# Designing a minibinder for an Mrr-like domain

The target is the restriction system protein Mrr-like N-terminal domain-containing protein from an Actinomycetes bacterium.

Target sequence: MTEKWPTSAELTEAFLRVLSRSGGSATVTELDLGVIEEIKLSTTLLAVKRSGNRGEIQYRLAWVRTKAKQNGLVTREADRNWKITDKGQAQVK

Starting binder sequence: SLEKEKRRLADKLIDIVDRYAERVAKKLSGKERKKFYLDVDDVKLDIRFSVLSFFKVIAKFLGVDLDQ

The predicted pose of the binder on its target:
Amino acid sequence: MTEKWPTSAELTEAFLRVLSRSGGSATVTELDLGVIEEIKLSTTLLAVKRSGNRGEIQYRLAWVRTKAKQNGLVTREADRNWKITDKGQAQVK
Amino acid sequence: SLEKEKRRLADKLIDIVDRYAERVAKKLSGKERKKFYLDVDDVKLDIRFSVLSFFKVIAKFLGVDLDQ
């Protein structure tokens, strides 16, 4: 059986929900683990590798965070925490 | 699509950074290696934004929005 990746939109929705539930601020490690749990990513997809030292899910979530920041939904703080903005909170489903 | 071209450029640059970072990381251990990779992750984020900014410059000079 061929498994399909969640879409960027689905990952973004999960990312914002997890960040909001974390009090609006979280580390990358907390966010990655939280999203993986939120979407119940299969062990098959969790095991997929990207080039270098990173898994495919970490690569996809890095782009989710980057695009969310570009769109004003989150900020990245000097302490490396990611924080949700008012705009981001308004899009939490 | 132009959105895929942005990501393709950023991913190529990140692949180069990852290869060099791996060679350096082999000389590090424990907490030092972990701190090194955290700093490398910051550089990767900057690369993604620089590439996105570059394509905004292109769109400005072409007088169009190249991406959604």
């Amino acid at each position: 059986m061929t498994e399909k990746w969640p879409t960027s939109a689905e990952l973004t929705e999960a990312f914002l929900r997890v960040l909001s539930r974390s009090g609006g601020s979280a580390t990358v490690t907390e966010l990655d683990l939280g999203v993986i749990e939120e979407i119940k990513l299969s062990t098959t997809l969790l095991a997929v590798k990207r080039s270098g030292n990173r898994g495919e899910i970490q690569y996809r979530l890095a782009w989710v965070r980057t695009k969310a920041k570009q769109n004003g939904l989150v900020t990245r703080e000097a302490d490396r925490n990611w924080k949700i903005t008012d705009k981001g909170q308004a899009q939490v489903k | 699509s132009l959105e895929k071209e942005k990501r393709r450029l950023a991913d190529k640059l990140i692949d180069i950074v990852d290869r060099y970072a791996e060679r350096v990381a082999k000389k590090l251990s424990g907490k030092e290696r972990k701190k090194f990779y955290l700093d490398v992750d910051d550089v990767k984020l900057d690369i993604r934004f620089s590439v996105l900014s570059f394509f905004k410059v292109i769109a400005k000079f072409l007088g169009v929005d190249l991406d959604q």

All structures and outcomes here are computed predictions, with no experiment to confirm them.

## The middle of helix 2

Problem 1. Binder L45 rests against target R76 and W82. Is L45E predicted to improve on the starting sequence?

Solution. Yes, it is a predicted improvement, and the variant becomes the parent sequence. E45 keeps both contacts, adding a salt bridge to target K69 and a hydrogen bond to target T66. Glutamate probably suits this basic patch because it offers a complementary charge while still packing.

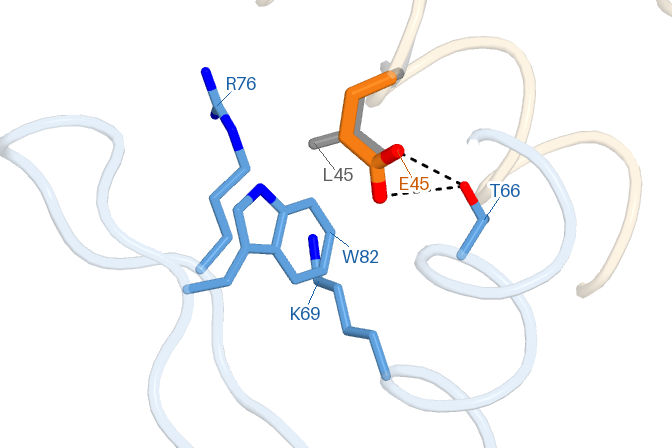
L45E beside target T66, K69, R76 and W82, with the old side chain gray, the new one orange and target residues blue. These views use one predicted model apiece and draw its polar contacts as dashes; the text goes by what most predictions agree on, which may be fewer bonds.

Problem 2. Binder R48 lies against target A62, W63 and T66, hydrogen-bonding to the last. Binder F49 meets target T66, K69 and Q70, and binder S53 grazes Q70. Is R48A with F49Y and S53Q expected to enhance or reduce affinity?

Solution. It is expected to reduce affinity, so the parent sequence stays. Y49 keeps the same partners and Q53 hydrogen-bonds to target Q70, but A48 hardly reaches the target. Lost packing at position 48 is a plausible cause, though this trial cannot separate the mutations.

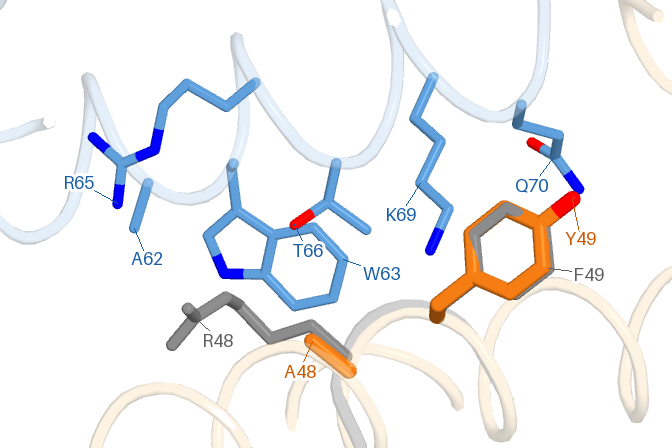
R48A and F49Y with target A62, W63, R65, T66, K69 and Q70.

Problem 3. Binder E45 pairs with target K69 and touches T66, R76 and W82, while binder F49 covers target T66, K69 and Q70. Assess whether E45Q with F49L is likely to gain or lose affinity.

Solution. It is likely to lose a great deal, and is dropped. The variant cannot be placed reliably on the target, leaving no contacts to interpret. Removing the charge, the aromatic ring or both may be responsible.

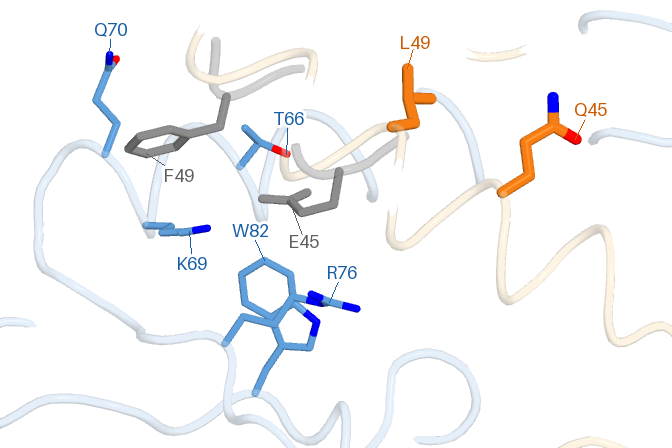
E45Q and F49L laid onto the parent's pose, near target T66, K69, Q70, R76 and W82.

Problem 4. Binder R48 contacts target A62, W63 and T66, but sits near the like charge of target R65. Should R48F go into an affinity-maturation round?

Solution. No, it is predicted to undermine binding. F48 spreads over target R54, Y59, A62, W63 and T66, yet cannot hydrogen-bond to T66, and binder D42 loses its salt bridge to target R76. Broader packing apparently fails to replace the polar interactions that arginine supports.

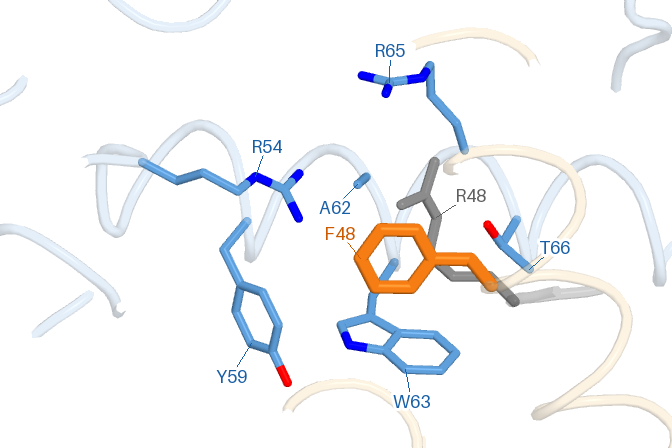
R48F among target R54, Y59, A62, W63, R65 and T66.

## Along the target's arginines

Problem 5. Binder D11 forms a salt bridge with target R50 and a hydrogen bond with target Y59. Binder E45 pairs with target K69. Do D11L and E45K together represent a predicted improvement in binding?

Solution. No, they give a large predicted regression and are discarded. No dependable bound arrangement emerges. Leucine cannot make aspartate's polar bonds, and lysine brings positive charge to a basic patch, so either could contribute.

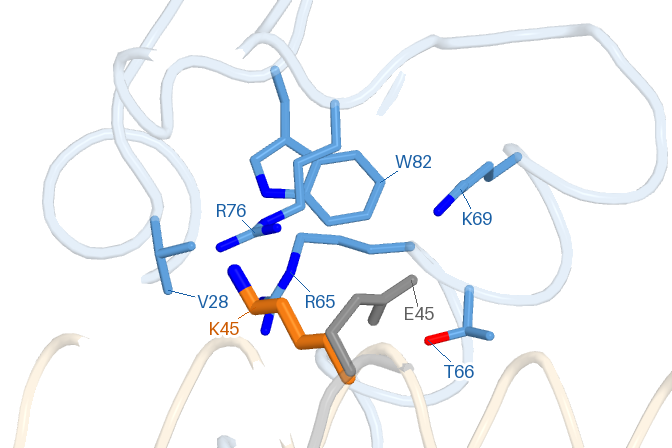
E45K laid onto the parent's pose, near target V28, R65, T66, K69, R76 and W82.

Problem 6. Binder I14, on helix 1, makes no lasting contact with the target. Is I14E predicted to improve on the parent sequence?

Solution. Yes, the prediction improves, and I14E is carried forward. E14 forms a salt bridge with target R54, and binder K44 no longer sits close to that like charge. Binder E45 also gains a salt bridge to target R65 while leaving T66. The likely benefit is an acidic partner for R54.

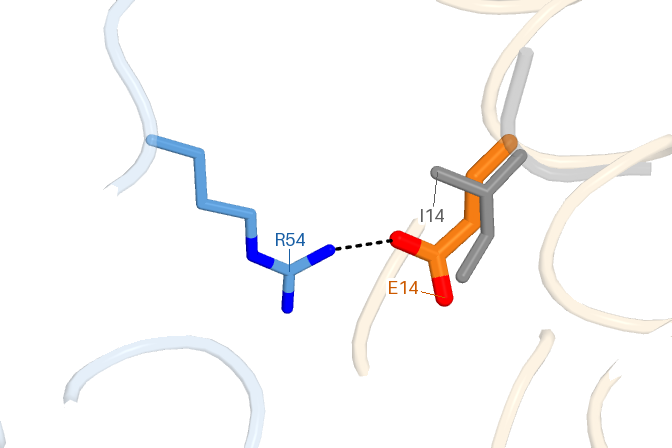
I14E beside target R54.

Problem 7. Binder D39, on helix 2, forms a salt bridge with target R80. Is D39E expected to be affinity-enhancing or affinity-reducing?

Solution. It is expected to be reducing, so D39 stays. E39 only brushes target R80, and the salt bridge disappears, although binder L38 gains contact with that arginine. The charge is unchanged, which suggests that the extra methylene misplaces the carboxylate.

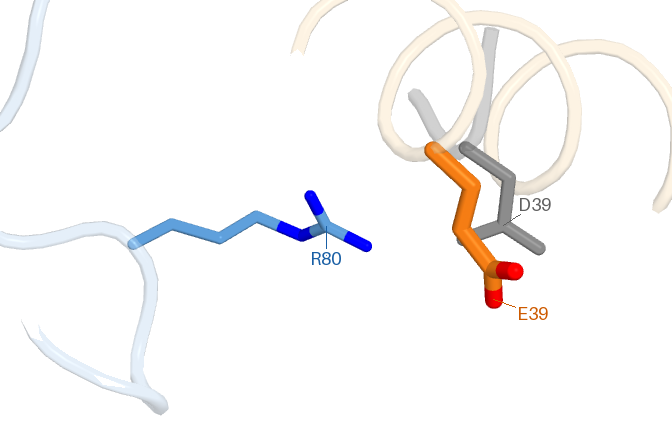
D39E beside target R80.

Problem 8. Binder D46, also on helix 2, pairs with target R76. Is the D46E variant likely to gain or lose affinity?

Solution. It is likely to lose affinity and is set aside. E46 has no persistent target partner, and binder K6 comes away from target W63. Here too, the shorter acid seems to fit the spacing better.

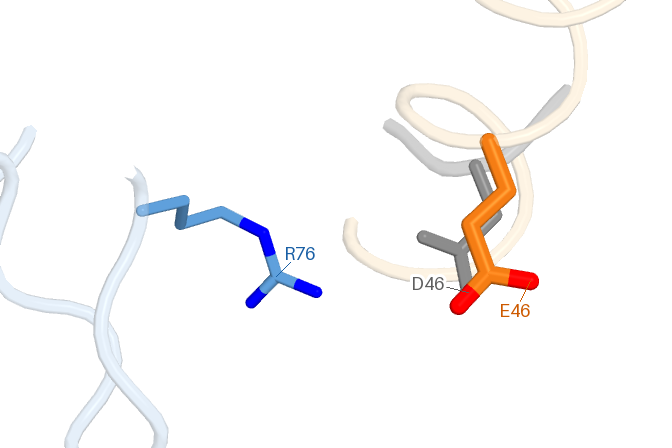
D46E beside target R76.

## Around target W63, K67 and Q70

Problem 9. Binder E3, early in helix 1, forms a salt bridge with target K67, and binder L38 skims target R80. Do E3P and L38F belong in an affinity-maturation round?

Solution. No, together they are predicted to undermine binding severely. Neither new residue holds a target contact. Binder K6 and R7 leave target W63, while binder E14 now meets target W63 and K67, suggesting that helix 1 has slid. The lost salt bridge, proline's rigid backbone or the bulkier ring could each play a part.

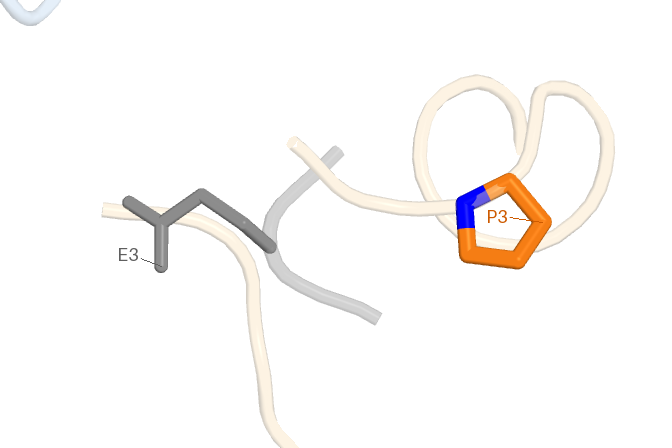
E3P with the old binder laid onto the new pose, and no target residue near enough to draw.

Problem 10. Binder K4 has no regular target partner. On helix 2, binder L52 lies against target T66, K67 and Q70, and binder K56 also leans on Q70. Does combining K4E, L52A and K56S improve predicted binding?

Solution. Yes, it is a predicted improvement, and all three join the parent sequence. E4 still has no partner, but S56 and the backbone of A52 both hydrogen-bond to target Q70. Smaller side chains may let Q70 approach the helix, and E4 may suit the basic surface from a distance. Their separate effects are unknown.

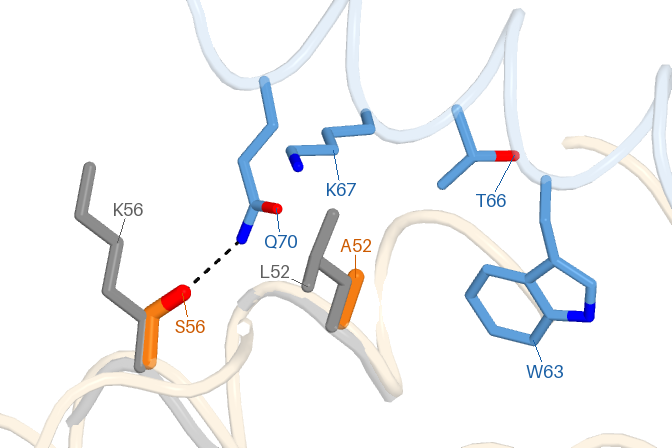
L52A and K56S with target W63, T66, K67 and Q70.

Problem 11. Binder D42 bridges target R76 and R80, binder R48 contacts target A62, W63 and T66, and binder F49 meets target K69 and Q70. Is the D42S, R48V and F49M variant predicted to surpass the parent sequence?

Solution. No, it is a large predicted step backward and is dropped. S42 touches target R80 without either salt bridge, V48 loses target A62, and M49 settles against target T66, K69, R76 and W82. Binder D39 also loses its bridge to R80, though binder D46 gains one. Poorer charge pairing may matter, but no single mutation can be blamed.

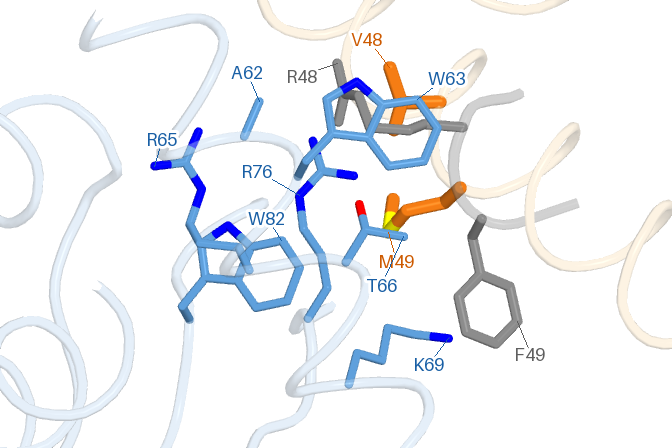
R48V and F49M with target A62, W63, R65, T66, K69, R76 and W82.

Problem 12. Binder K6 rests on target W63, binder E14 pairs with target R54, and binder S53 grazes target Q70. Are K6F, E14L and S53P together expected to enhance or reduce affinity?

Solution. They are expected to reduce it sharply, and none is kept. The binder shifts, with F6 losing steady contact, L14 only brushing target W63, and P53 still grazing target Q70. Losing the bridge to target R54 could contribute, as could placing proline, which lacks a backbone hydrogen-bond donor, inside a helix.

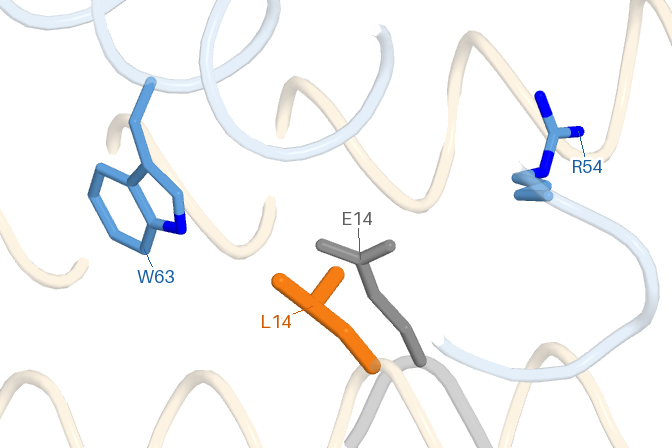
E14L with target R54 and W63.

## The binder's tail and the helix faces

Problem 13. Binder V64 and L66 sit in the C-terminal loop, without stable target contacts. Assess whether V64E with L66P is likely to gain or lose affinity.

Solution. It is likely to gain affinity, and both mutations enter the parent sequence. Neither new residue engages the target, and binder L38 replaces binder D42 in packing against target R80. The contacts do not explain this gain.

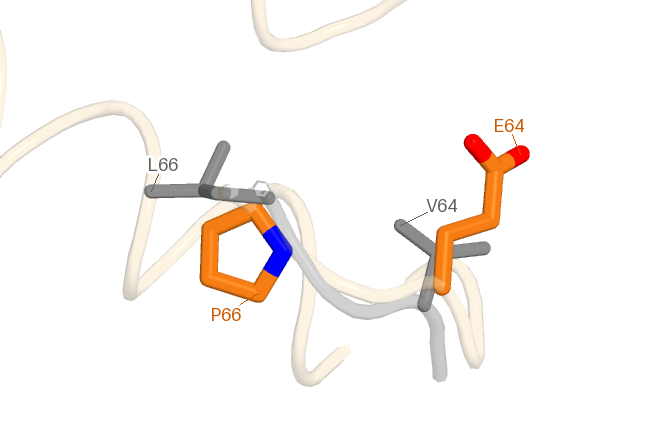
V64E and L66P, with no target residue close enough to show.

Problem 14. Binder S53, on helix 2, makes only glancing contact with target Q70. Should S53A go into an affinity-maturation round?

Solution. It is optional, since predicted binding is about the same, and the parent sequence keeps S53. A53 touches Q70 just as lightly, while binder R48 loses its hydrogen bond to target T66. The serine hydroxyl seems to add little.

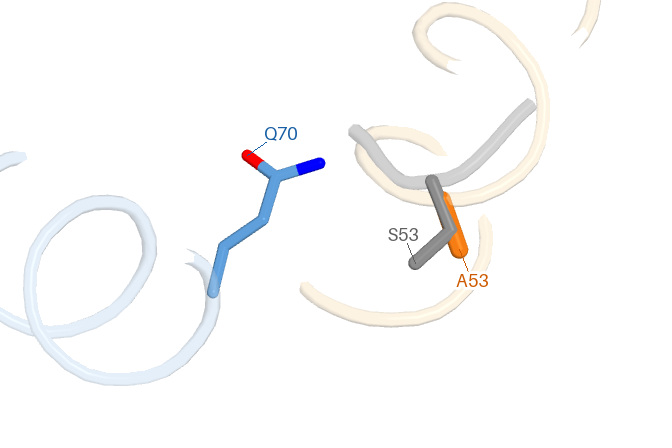
S53A beside target Q70.

Problem 15. Binder R7, within helix 1, lies against target W63. Does R7P represent an improvement in modelled binding?

Solution. No, modelled binding regresses, so R7 stays. P7 still contacts W63, so the contacts offer little explanation. Proline may strain the helix or cover the ring less well than a long arginine.

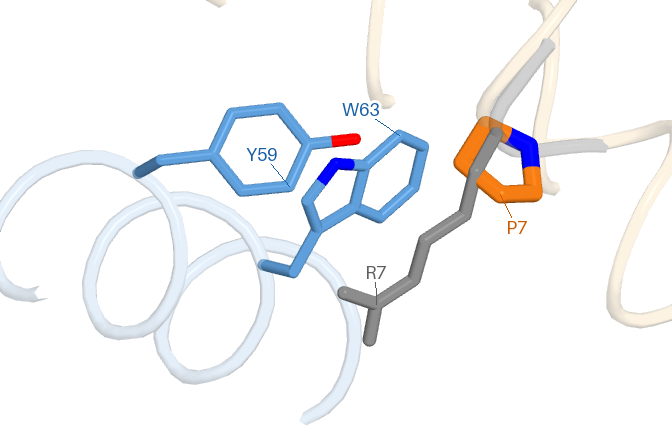
R7P with target Y59 and W63.

Problem 16. Binder E45 pairs with target R65 and rests on target R76. Binder R48 contacts target A62 and W63 and hydrogen-bonds to target T66. Is E45M with R48I predicted to improve on the parent sequence?

Solution. No, it is a large predicted step backward and is rejected. M45 keeps target R76 but loses the salt bridge, while I48 retains only packing against target W63 and T66. This region probably needs polar groups as well as bulk, though the two effects are not separated.

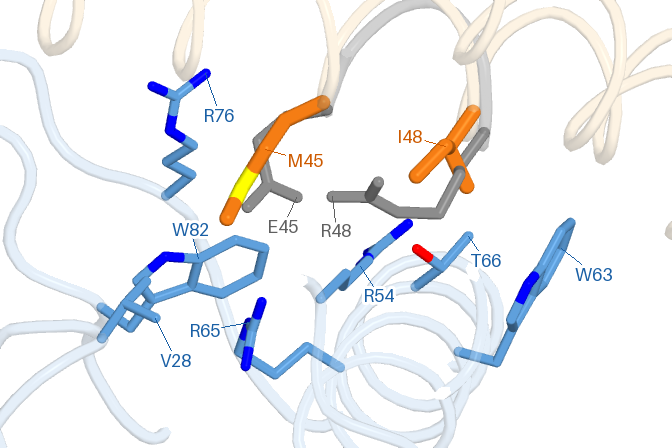
E45M and R48I with target V28, R54, W63, R65, T66, R76 and W82.

## The interface as a whole

The best design comes from trial 13 and is predicted to bind far better than the start, with a confidently modelled interface. It carries K4E, I14E, L45E, L52A, K56S, V64E and L66P.

Final binder sequence: SLEEEKRRLADKLEDIVDRYAERVAKKLSGKERKKFYLDVDDVKEDIRFSVASFFSVIAKFLGEDPDQ

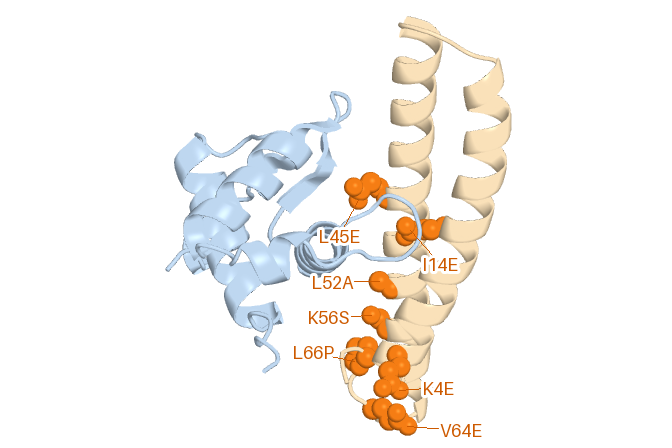
The final complex, with the target pale blue, the binder pale orange and side chains that differ from the start as orange spheres.

The predictions favor acids facing the target's basic residues. Binder D11 pairs with target R50, E14 with R54, D39 with R80, D42 with R76 and R80, E45 with R65, and D67 with K67. The glutamates at binder positions 14 and 45 each help as single mutations, whereas positions 39 and 46 prefer the shorter aspartate.

They also favor keeping target W63 covered by binder K6, R7, A10 and R48, with binder F49 against target K69 and Q70. Small residues at binder positions 52 and 56 hydrogen-bond to Q70, although their support, like that for K4E and the tail mutations, comes only from combined changes.

The predictions disfavor variants that strip away the interface acids, replace binder R48 with a nonpolar side chain, or put proline into either helix.